# Fitting a nanobody to the helices of a DUF922 protein

How does a binder cover a surface where greasy and charged side chains lie side by side? This site, on a DUF922 domain-containing protein from Flavobacteriaceae, is mostly helical and mixes leucines and aromatic rings with lysines, arginines and glutamates. Burying the nonpolar groups tends to pay, while burying a charge without a partner is costly.

The binder is a nanobody, edited one residue at a time, and each new design is compared with the working design, the best so far. All structures and outcomes here come from computation, and no affinity has been measured.

Target sequence: MQKWSIILVFLLLLGSKEEEFIEWSEDRKLTWADFKGDPDYDTDAAATTASGISYKLSAGITGDKVNLKCEVKTYFYPQSSWYKKELSDSIVLSHEQLHFDITELHARKLRKRIEEGSFTADVKAEVRAIYAEVNDALRLKQRAYDNATDFSRDHPKQREWGILIKKELSEFENYQ

Starting nanobody: EVQLVESGGGLVQAGGSLRLSCVASGITSDLYEIAWYRQPPGNERDWVATIFDSLASMADSVKGRFTVSRDNAKNTLYLQMNSLEPEDTATYYCWDDYKMIWGQGTLVTVSS

This is the structural model for those sequences.
């Protein structure tokens, strides 16, 4: 049984400018031209998607109230994502796209948690804790997806997960 | 508040069967998308199964031995575990994927 490479998640910091990124959007699907990293021929994986959730937090305290502004973004990292042309087709590309979609789903869950949360003066630590929980859930979901689809090789399961994630995204559409 | 409560864990001999339940308690809610995860001693939680609408999906390691089912009238999800192996020893958790809520877990020990 051949193995697939692990997805790398990067936290993008303000002022860090060395890595290109593509922000997730409904109308902008990945193509193989977006996968610009050097393929890792020491692994049997056909492709790797590097994506992650980034946030910027500003908070102020007026009396007892915490004023919170949090921007959450979902990024794909072309230089950390790669594919092997001889092993990659449209099914593999759709598999990689769904990895990116699952990351956006979790960004929406993060936006929901922050919007609905009640925060204290310790808001920086409280948001960091929520972010850690969401990233744990993301990692677990990404692993479940690869296991269920046998890394795209189980075509019926690949189609079923596409339907699942599309429906989940629509249920979180207000947190886009 | 909604809580998820697992039950049905215990000690069983290899080859045996157990049926785990996951019940929403507190404010009654629909179990929209529920997954089973398990955490073997000293390891991270691993995905076991998901039930979503009419879709059921199982990890390869339990395919053919475990099944999931739902009783909507009781807001209960079941994990039927057959042909248990010592490697199935773990704390089993249900996970509401929509609300991102864990249950407390139920321990399953499979003796060789």
């Amino acid at each position: 049984m051949q193995k697939w490479s692990i997805i790398l998640v990067f936290l993008l910091l303000l002022g860090s400018k060395e890595e290109e990124f593509i922000e997730w959007s409904e109308d902008r699907k990945l193509t193989w031209a977006d996968f610009k990293g050097d393929p890792d021929y020491d692994t049997d994986a056909a492709a790797t998607t590097a994506s992650g959730i980034s946030y910027k937090l500003s908070a102020g305290i007026t009396g007892d109230k915490v004023n919170l502004k949090c921007e959450v973004k979902t990024y794909f990292y072309p230089q950390s994502s790669w594919y092997k042309k001889e092993l990659s087709d449209s099914i593999v590309l759709s598999h990689e796209q769904l990895h990116f979609d699952i990351t956006e789903l979790h960004a929406r869950k993060l936006r929901k948690r922050i919007e609905e949360g009640s925060f204290t003066a310790d808001v920086k630590a409280e948001v960091r804790a929520i972010y850690a929980e969401v990233n744990d859930a993301l990692r677990l979901k990404q692993r479940a997806y690869d296991n269920a689809t046998d890394f795209s090789r189980d075509h019926p399961k690949q189609r079923e997960w596409g339907i699942l994630i599309k429906k989940e995204l629509s249920e979180f559409e207000n947190y886009q | 508040e909604v809580q998820l409560v697992e039950s049905g864990g215990g000690l069983v001999q290899a080859g045996g069967s157990l049926r785990l339940s996951c019940v929403a308690s507190g404010i009654t809610s629909d179990l929209y998308e529920i997954a089973w995860y398990r955490q073997p001693p000293g390891n991270e939680r691993d995905w076991v199964a998901t039930i979503f609408d009419s879709l059921a999906s199982m990890a390869d390691s339990v395919k053919g031995r475990f099944t999931v089912s739902r009783d909507n009238a009781k807001n209960t999800l079941y994990l039927q575990m057959n042909s248990l192996e010592p490697e199935d020893t773990a704390t089993y958790y249900c996970w509401d994927d929509y609300k991102m809520i864990w249950g407390q877990g139920t321990l399953v020990t499979v003796s060789s």

Numbering runs sequentially along each chain and follows no antibody scheme.

## Design 1

Q: Binder D97, in CDR3, forms salt bridges with target K109 and K141 and a backbone hydrogen bond to K109, but also lies near the like charge of target E168. What does D97→Y do?

A: It is predicted to bind far more weakly, and no reliable binding arrangement emerges. The bulky, neutral ring probably gives up the attraction to the lysines without finding a replacement.

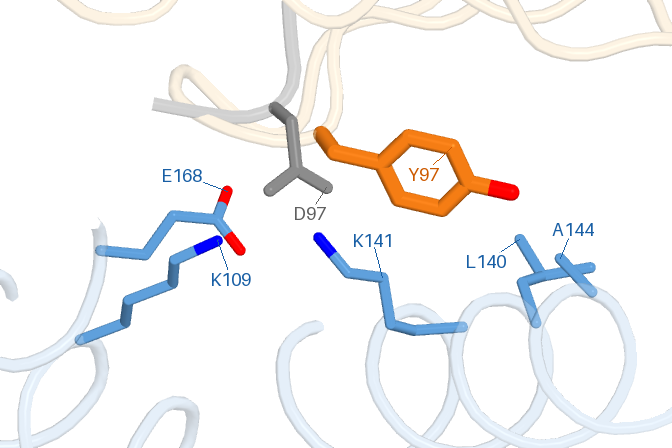
D97→Y is shown near target K109, K141 and E168, with the old side chain gray, the new one orange and target residues blue. Here and below, any dashes link polar atoms that lie close in one sampled model; the text counts only contacts that most of the models share.

## Design 2

Q: Binder D97 has target K109 and K141 as partners and E168 as an acidic neighbor. What if D97→R reverses its charge?

A: The design ranks far worse and cannot be placed with confidence. Arginine might pair with E168, but repulsion from the lysines likely outweighs that.

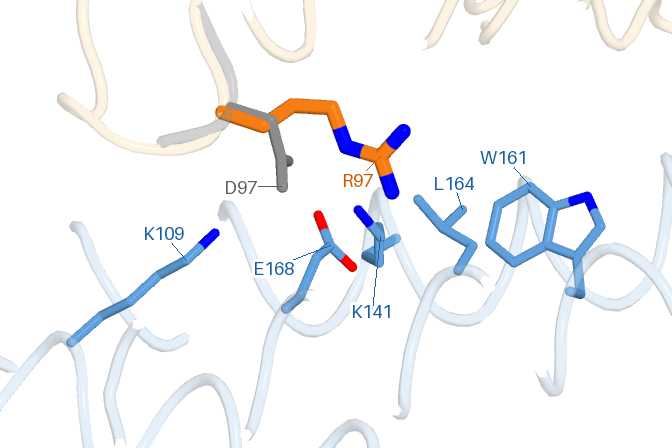
D97→R is laid onto the earlier pose, near target K109, K141 and E168.

## Design 3

Q: In CDR2, binder D53 makes a salt bridge with target K167. How does the longer acid of D53→E fare?

A: Predicted binding is essentially unchanged. Glutamate makes the same bridge, presumably because the flexible lysine accommodates either length. D53 stays.

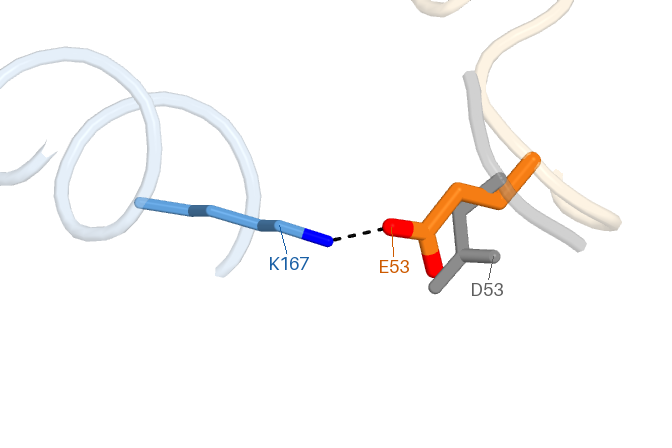
D53→E appears beside target K167.

## Design 4

Q: Binder Y98, in CDR3, rests against target F172. What comes of the edit Y98→T?

A: Predicted binding is far stronger. Threonine still touches F172, so the contacts alone do not explain the gain. A compact polar side chain may fit this spot more easily than a large ring. Y98→T enters the working design.

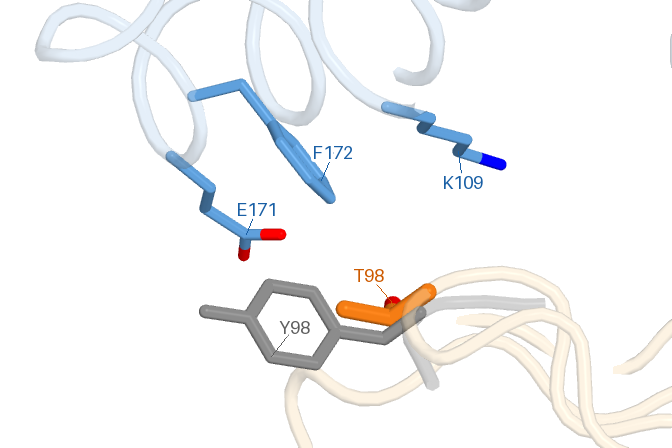
Y98→T is drawn with target K109, E171 and F172.

## Design 5

Q: Binder D97 still bridges to target K109 and K141, and also lies against the side chain of K141. What happens with D97→H?

A: It ranks about the same. The nanobody shifts, and histidine hydrogen-bonds to target H106 and touches A137 and K141. Binder E33 gains close contact with target K141, and binder F52 with K141 and W161, while binder E44 and D46 lose their bridges to target arginines. The gains seem to offset the losses, so an acid is not the only option here. D97 is kept.

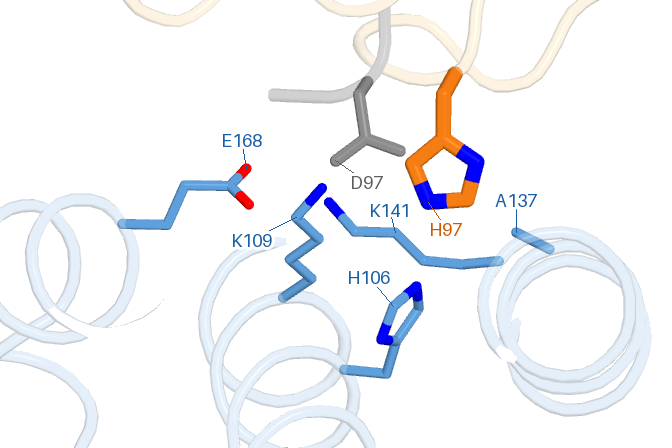
D97→H is shown among target H106, K109, A137, K141 and E168.

## Design 6

Q: Binder L31, in CDR1, only grazes target K167 and E171. Does L31→N make a difference?

A: The predicted effect is neutral. Asparagine settles against K167, and binder K99 comes near the like charge of target K112. Position 31 is probably too peripheral to matter much, and leucine remains.

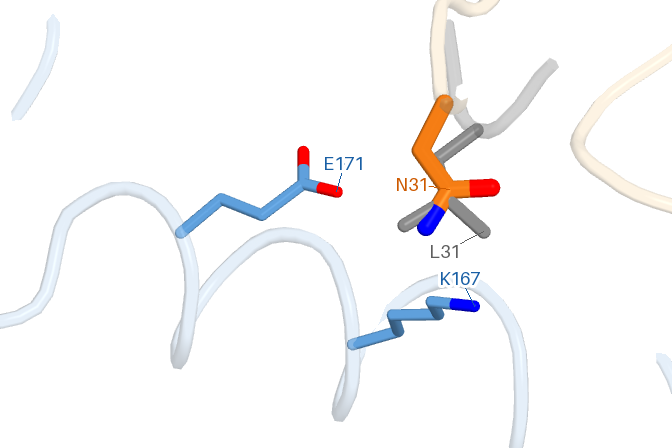
L31→N is seen beside target K167 and E171.

## Design 7

Q: Binder A59, in CDR2, makes only glancing contact with target N147. What does the larger side chain of A59→L bring?

A: The edit is predicted to impair binding greatly. Leucine finds no lasting partner. Binder W47 loses target N147, binder E44 loses target R139, and the backbone hydrogen bond to target K157 passes from binder A56 to M58. Despite some new contacts, the extra bulk appears to unsettle the neighborhood.

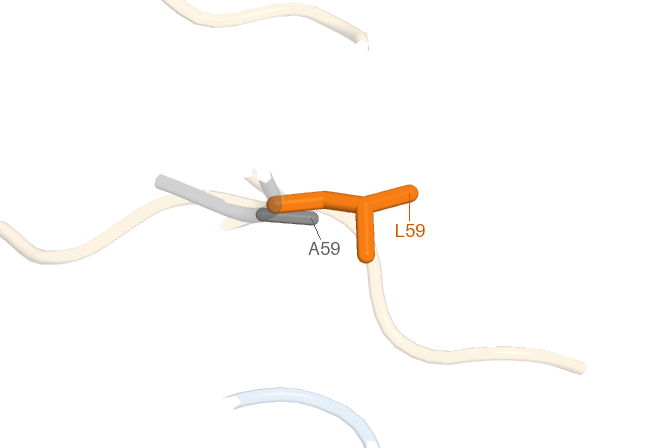
A59→L is shown with the old binder laid onto the new pose and no target residue close enough to draw.

## Design 8

Q: Binder T98 touches target F172. What follows when T98→V swaps its hydroxyl for a methyl group?

A: The design is predicted to bind far more weakly. Valine has nearly the same shape and still touches F172, so small size alone is not enough. Threonine's hydroxyl may suit the local water or loop conformation, though no hydrogen bond to the target accounts for it.

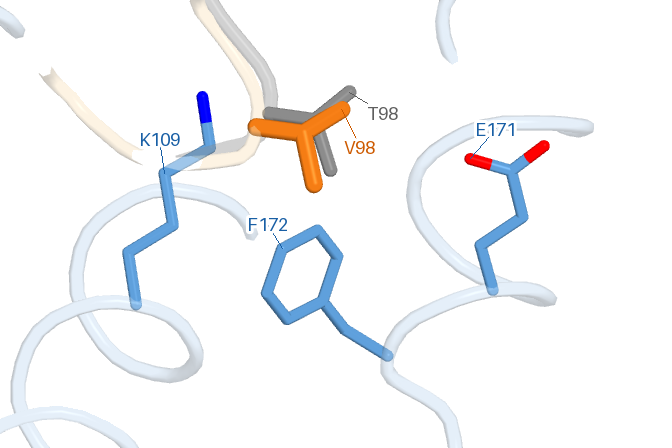
T98→V is drawn with target K109, E171 and F172.

## Design 9

Q: Binder S57, in CDR2, hydrogen-bonds to target W161. How does S57→R compare?

A: It ranks far worse. Arginine gains a salt bridge and a hydrogen bond with target E160 and lies against W161, but binder A56 loses its bond to target K157 and binder W47 loses target N147. Accommodating the long, charged side chain probably costs more than the new bridge returns.

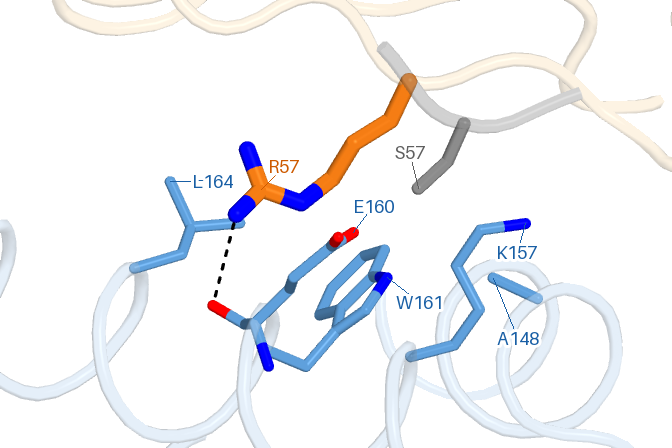
S57→R appears near target K157, E160, W161 and L164.

## Design 10

Q: The ring of binder F52, in CDR2, lies against target L164. What is the result of F52→I?

A: The predicted effect is strongly negative. Isoleucine reaches target L164 and K167, but binder Y37, W47 and A56 lose contact with target L140, N147 and K157, respectively. A branched side chain may seat the nanobody less well than a flat ring.

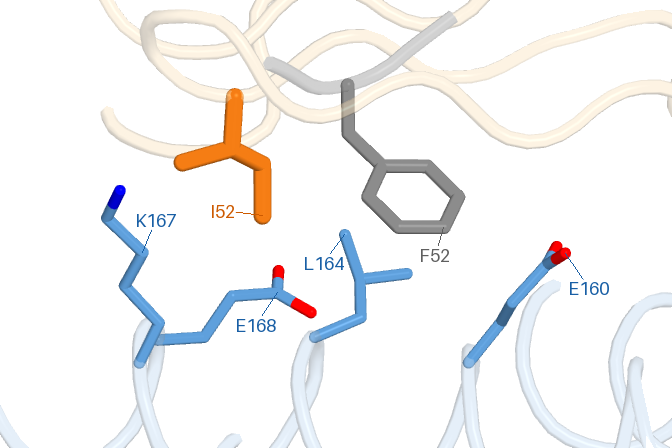
F52→I is shown with target E160, L164, K167 and E168.

## Design 11

Q: Binder D97 pairs with target K109 and K141 in the working design, which now carries T98. How does D97→R do in this setting?

A: Predicted binding is again far weaker, with no dependable placement. The new neighbor does not rescue arginine, which presumably still meets repulsion from the lysines.

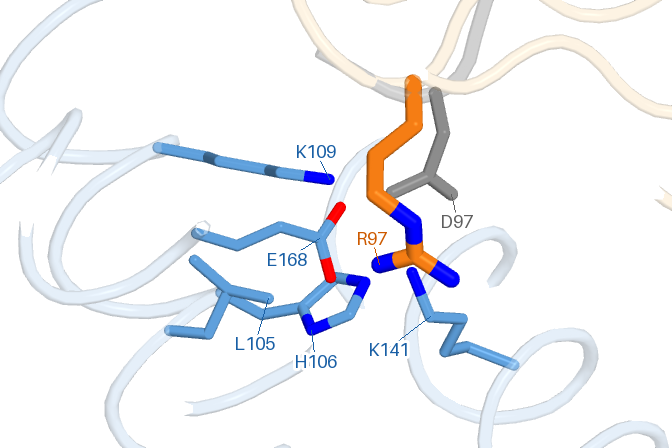
D97→R is overlaid on the earlier pose, near target H106, K109, K141 and E168.

## Design 12

Q: Besides its salt bridges, binder D97 presses against target K141 and sits near E168. What about the nonpolar edit D97→L?

A: This design ranks far worse, and its position on the target is uncertain. Leucine removes any repulsion from E168, but it can neither pair with lysine nor hydrogen-bond as histidine does. The spot seems to need a polar group of modest size.

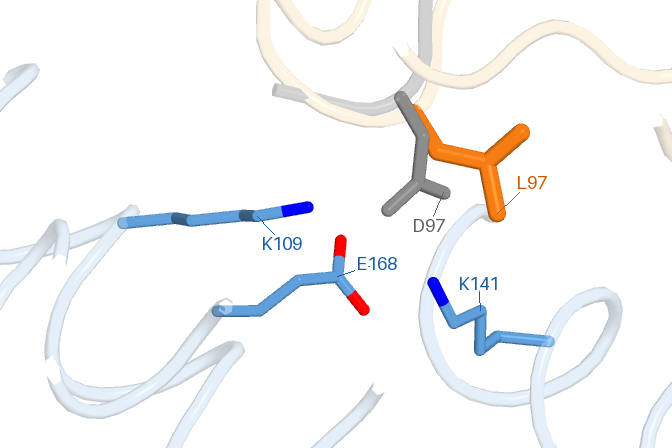
D97→L is drawn among target K109, K141 and E168.

## Design 13

Q: Binder F52 covers target L164. How does the smaller side chain of F52→V serve?

A: It is predicted to impair binding severely. Valine keeps the L164 contact, and binder R45 gains a backbone hydrogen bond to target R143, so the contacts give no clear cause. Taken with isoleucine, this suggests that the ring's breadth matters.

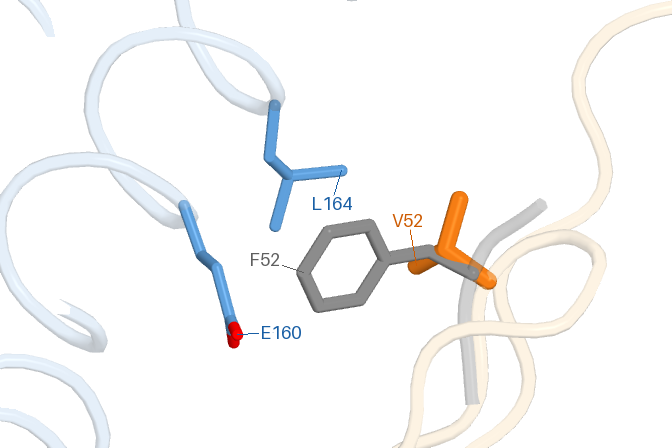
F52→V is seen beside target E160 and L164.

## Design 14

Q: Binder E33, in CDR1, bridges to target K141, touches L164 and lies near E168. What does E33→D, which shortens the acid, do?

A: Predicted binding is far weaker, and no trustworthy pose is found. The charge is the same, so reach is the likely issue: aspartate may be too short to meet K141 and L164.

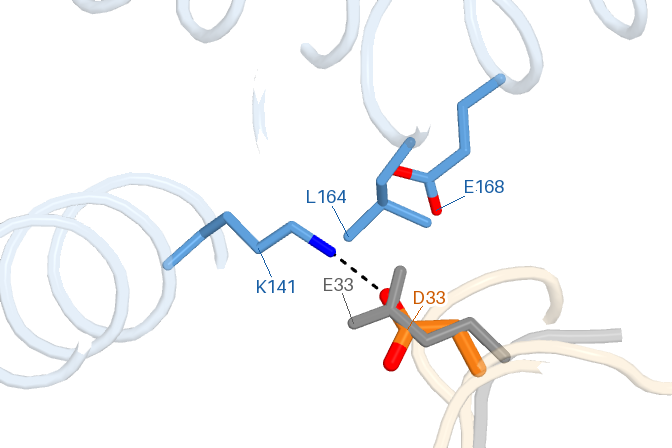
E33→D is shown with target K141, L164 and E168.

## Design 15

Q: Binder A56, in CDR2, hydrogen-bonds through its backbone to target K157. Does A56→G matter?

A: The design ranks worse. Glycine only brushes target K157 and E160, and the hydrogen bond is gone, although binder W47 gains contact with target W161. Glycine has the same backbone groups, so its greater flexibility is the probable cause.

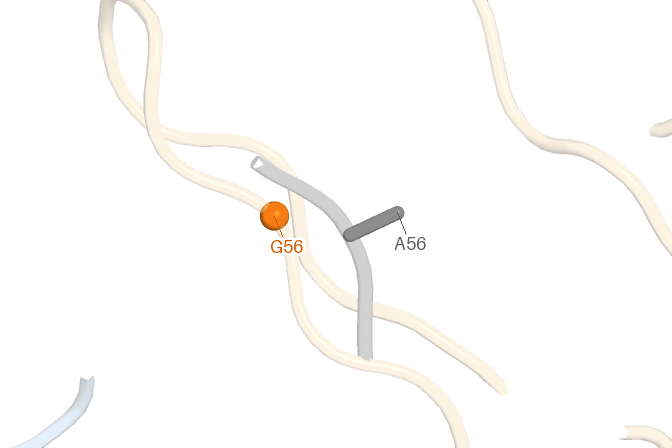
A56→G is shown with no target residue near enough to draw.

## Design 16

Q: Binder K99, in CDR3, has no consistent contact with the target. What is the effect of K99→R?

A: The edit is predicted to improve binding. Arginine has no consistent contact either, but binder Y32 now lies against target L164 and K167, while binder D53 loses its bridge to K167. The benefit is probably indirect, perhaps through how the loops sit. K99→R joins the working design.

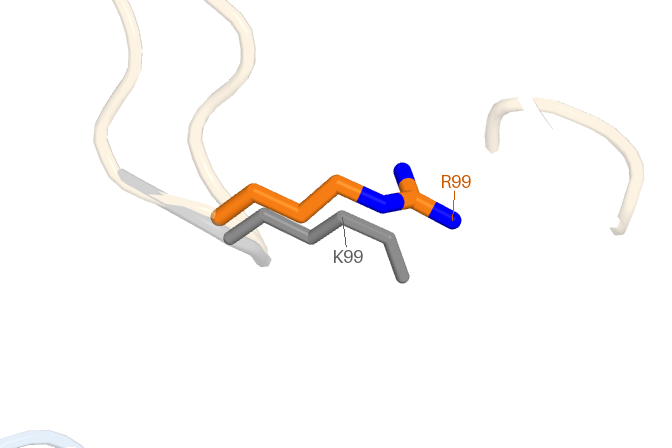
K99→R appears with no target residue within drawing range.

## Design 17

Q: Binder S57 retains its hydrogen bond to target W161. What if S57→L puts a nonpolar side chain there?

A: Predicted binding holds about level. Leucine gives up the bond and nestles against target E160, W161 and L164, while binder Y32 and E33 lose contact with L164. Nonpolar contact seems to make up for the losses, so arginine's result is unlikely to reflect the missing serine bond alone. S57 stays.

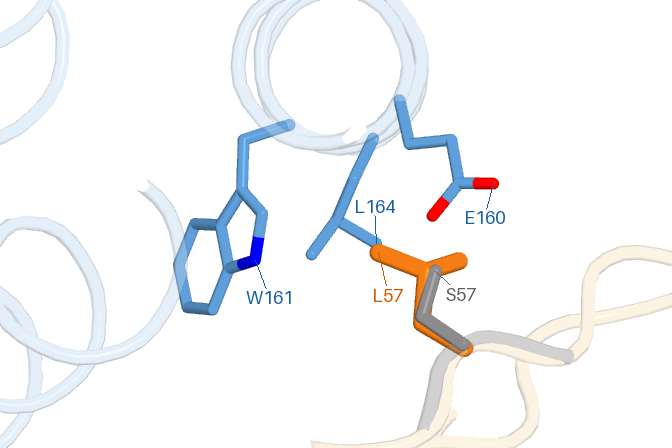
S57→L is shown near target E160, W161 and L164, with the old binder laid onto the new pose.

## Design 18

Q: Binder L55, in CDR2, leans on target E160. How does L55→F fare?

A: It is predicted to bind more tightly. Phenylalanine has the same partner, so the reason is uncertain, but its broader face may cover more of the glutamate's nonpolar stem. L55→F is carried forward.

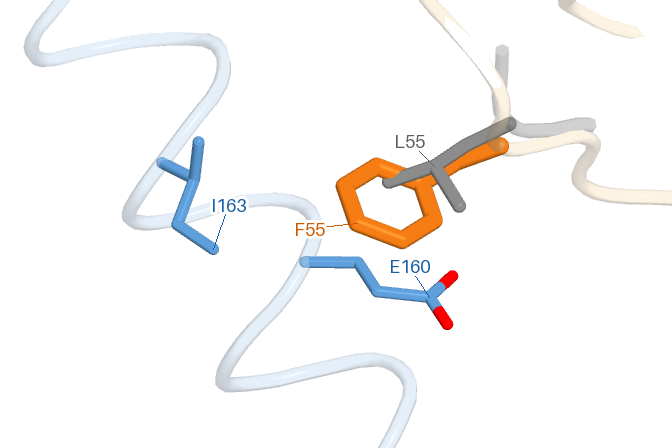
L55→F is drawn with target E160 and I163.

## The resulting nanobody

The best design overall combines Y98→T, K99→R and L55→F. It ranks far better than the starting nanobody, and its interface is predicted with confidence.

Final sequence: EVQLVESGGGLVQAGGSLRLSCVASGITSDLYEIAWYRQPPGNERDWVATIFDSFASMADSVKGRFTVSRDNAKNTLYLQMNSLEPEDTATYYCWDDTRMIWGQGTLVTVSS

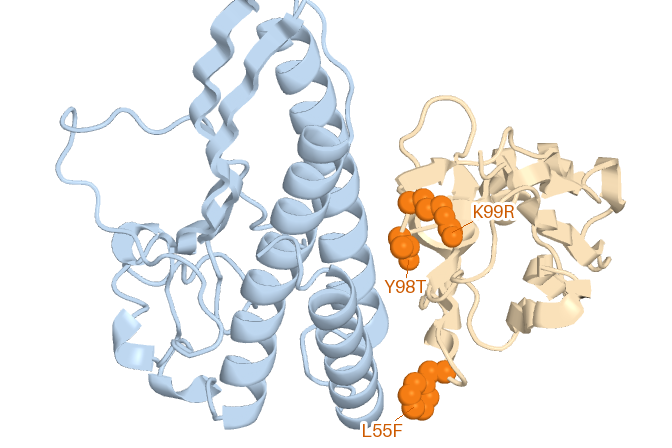
The whole final complex shows the target in pale blue, the binder in pale orange and the side chains that differ from the start as orange spheres.

## What this target wants

The predictions favor acids facing the target's lysines: binder D97 at target K109 and K141, and a full-length glutamate at binder 33 reaching K141. Histidine is a comparable choice at 97, in a shifted pose. Beside target F172, they favor the small, polar threonine at binder 98, with arginine next door at 99.

Along the target helix bearing E160 and L164, they favor aromatic rings at binder 52 and 55. Alanine is preferred at binder 56 and 59, and either serine or leucine suits binder 57, against target W161. Binder 31 and 53 tolerate the substitutions tried.

The rest of the modelled interface is untested by edits. Binder Y37 and W102 meet target L140, binder W47 covers target A144, N147 and A148, and binder E44 pairs with target R139 and R143. Binder W95 meets target A137, binder M100 meets target K109, R113 and V134, and binder Y32 meets target L164 and K167.

On the binder, the predictions argue against tyrosine, arginine or leucine at 97, tyrosine or valine at 98, aspartate at 33, isoleucine or valine at 52, glycine at 56, arginine at 57 and leucine at 59. They favor an added contact only when the surrounding interface does not pay more for it.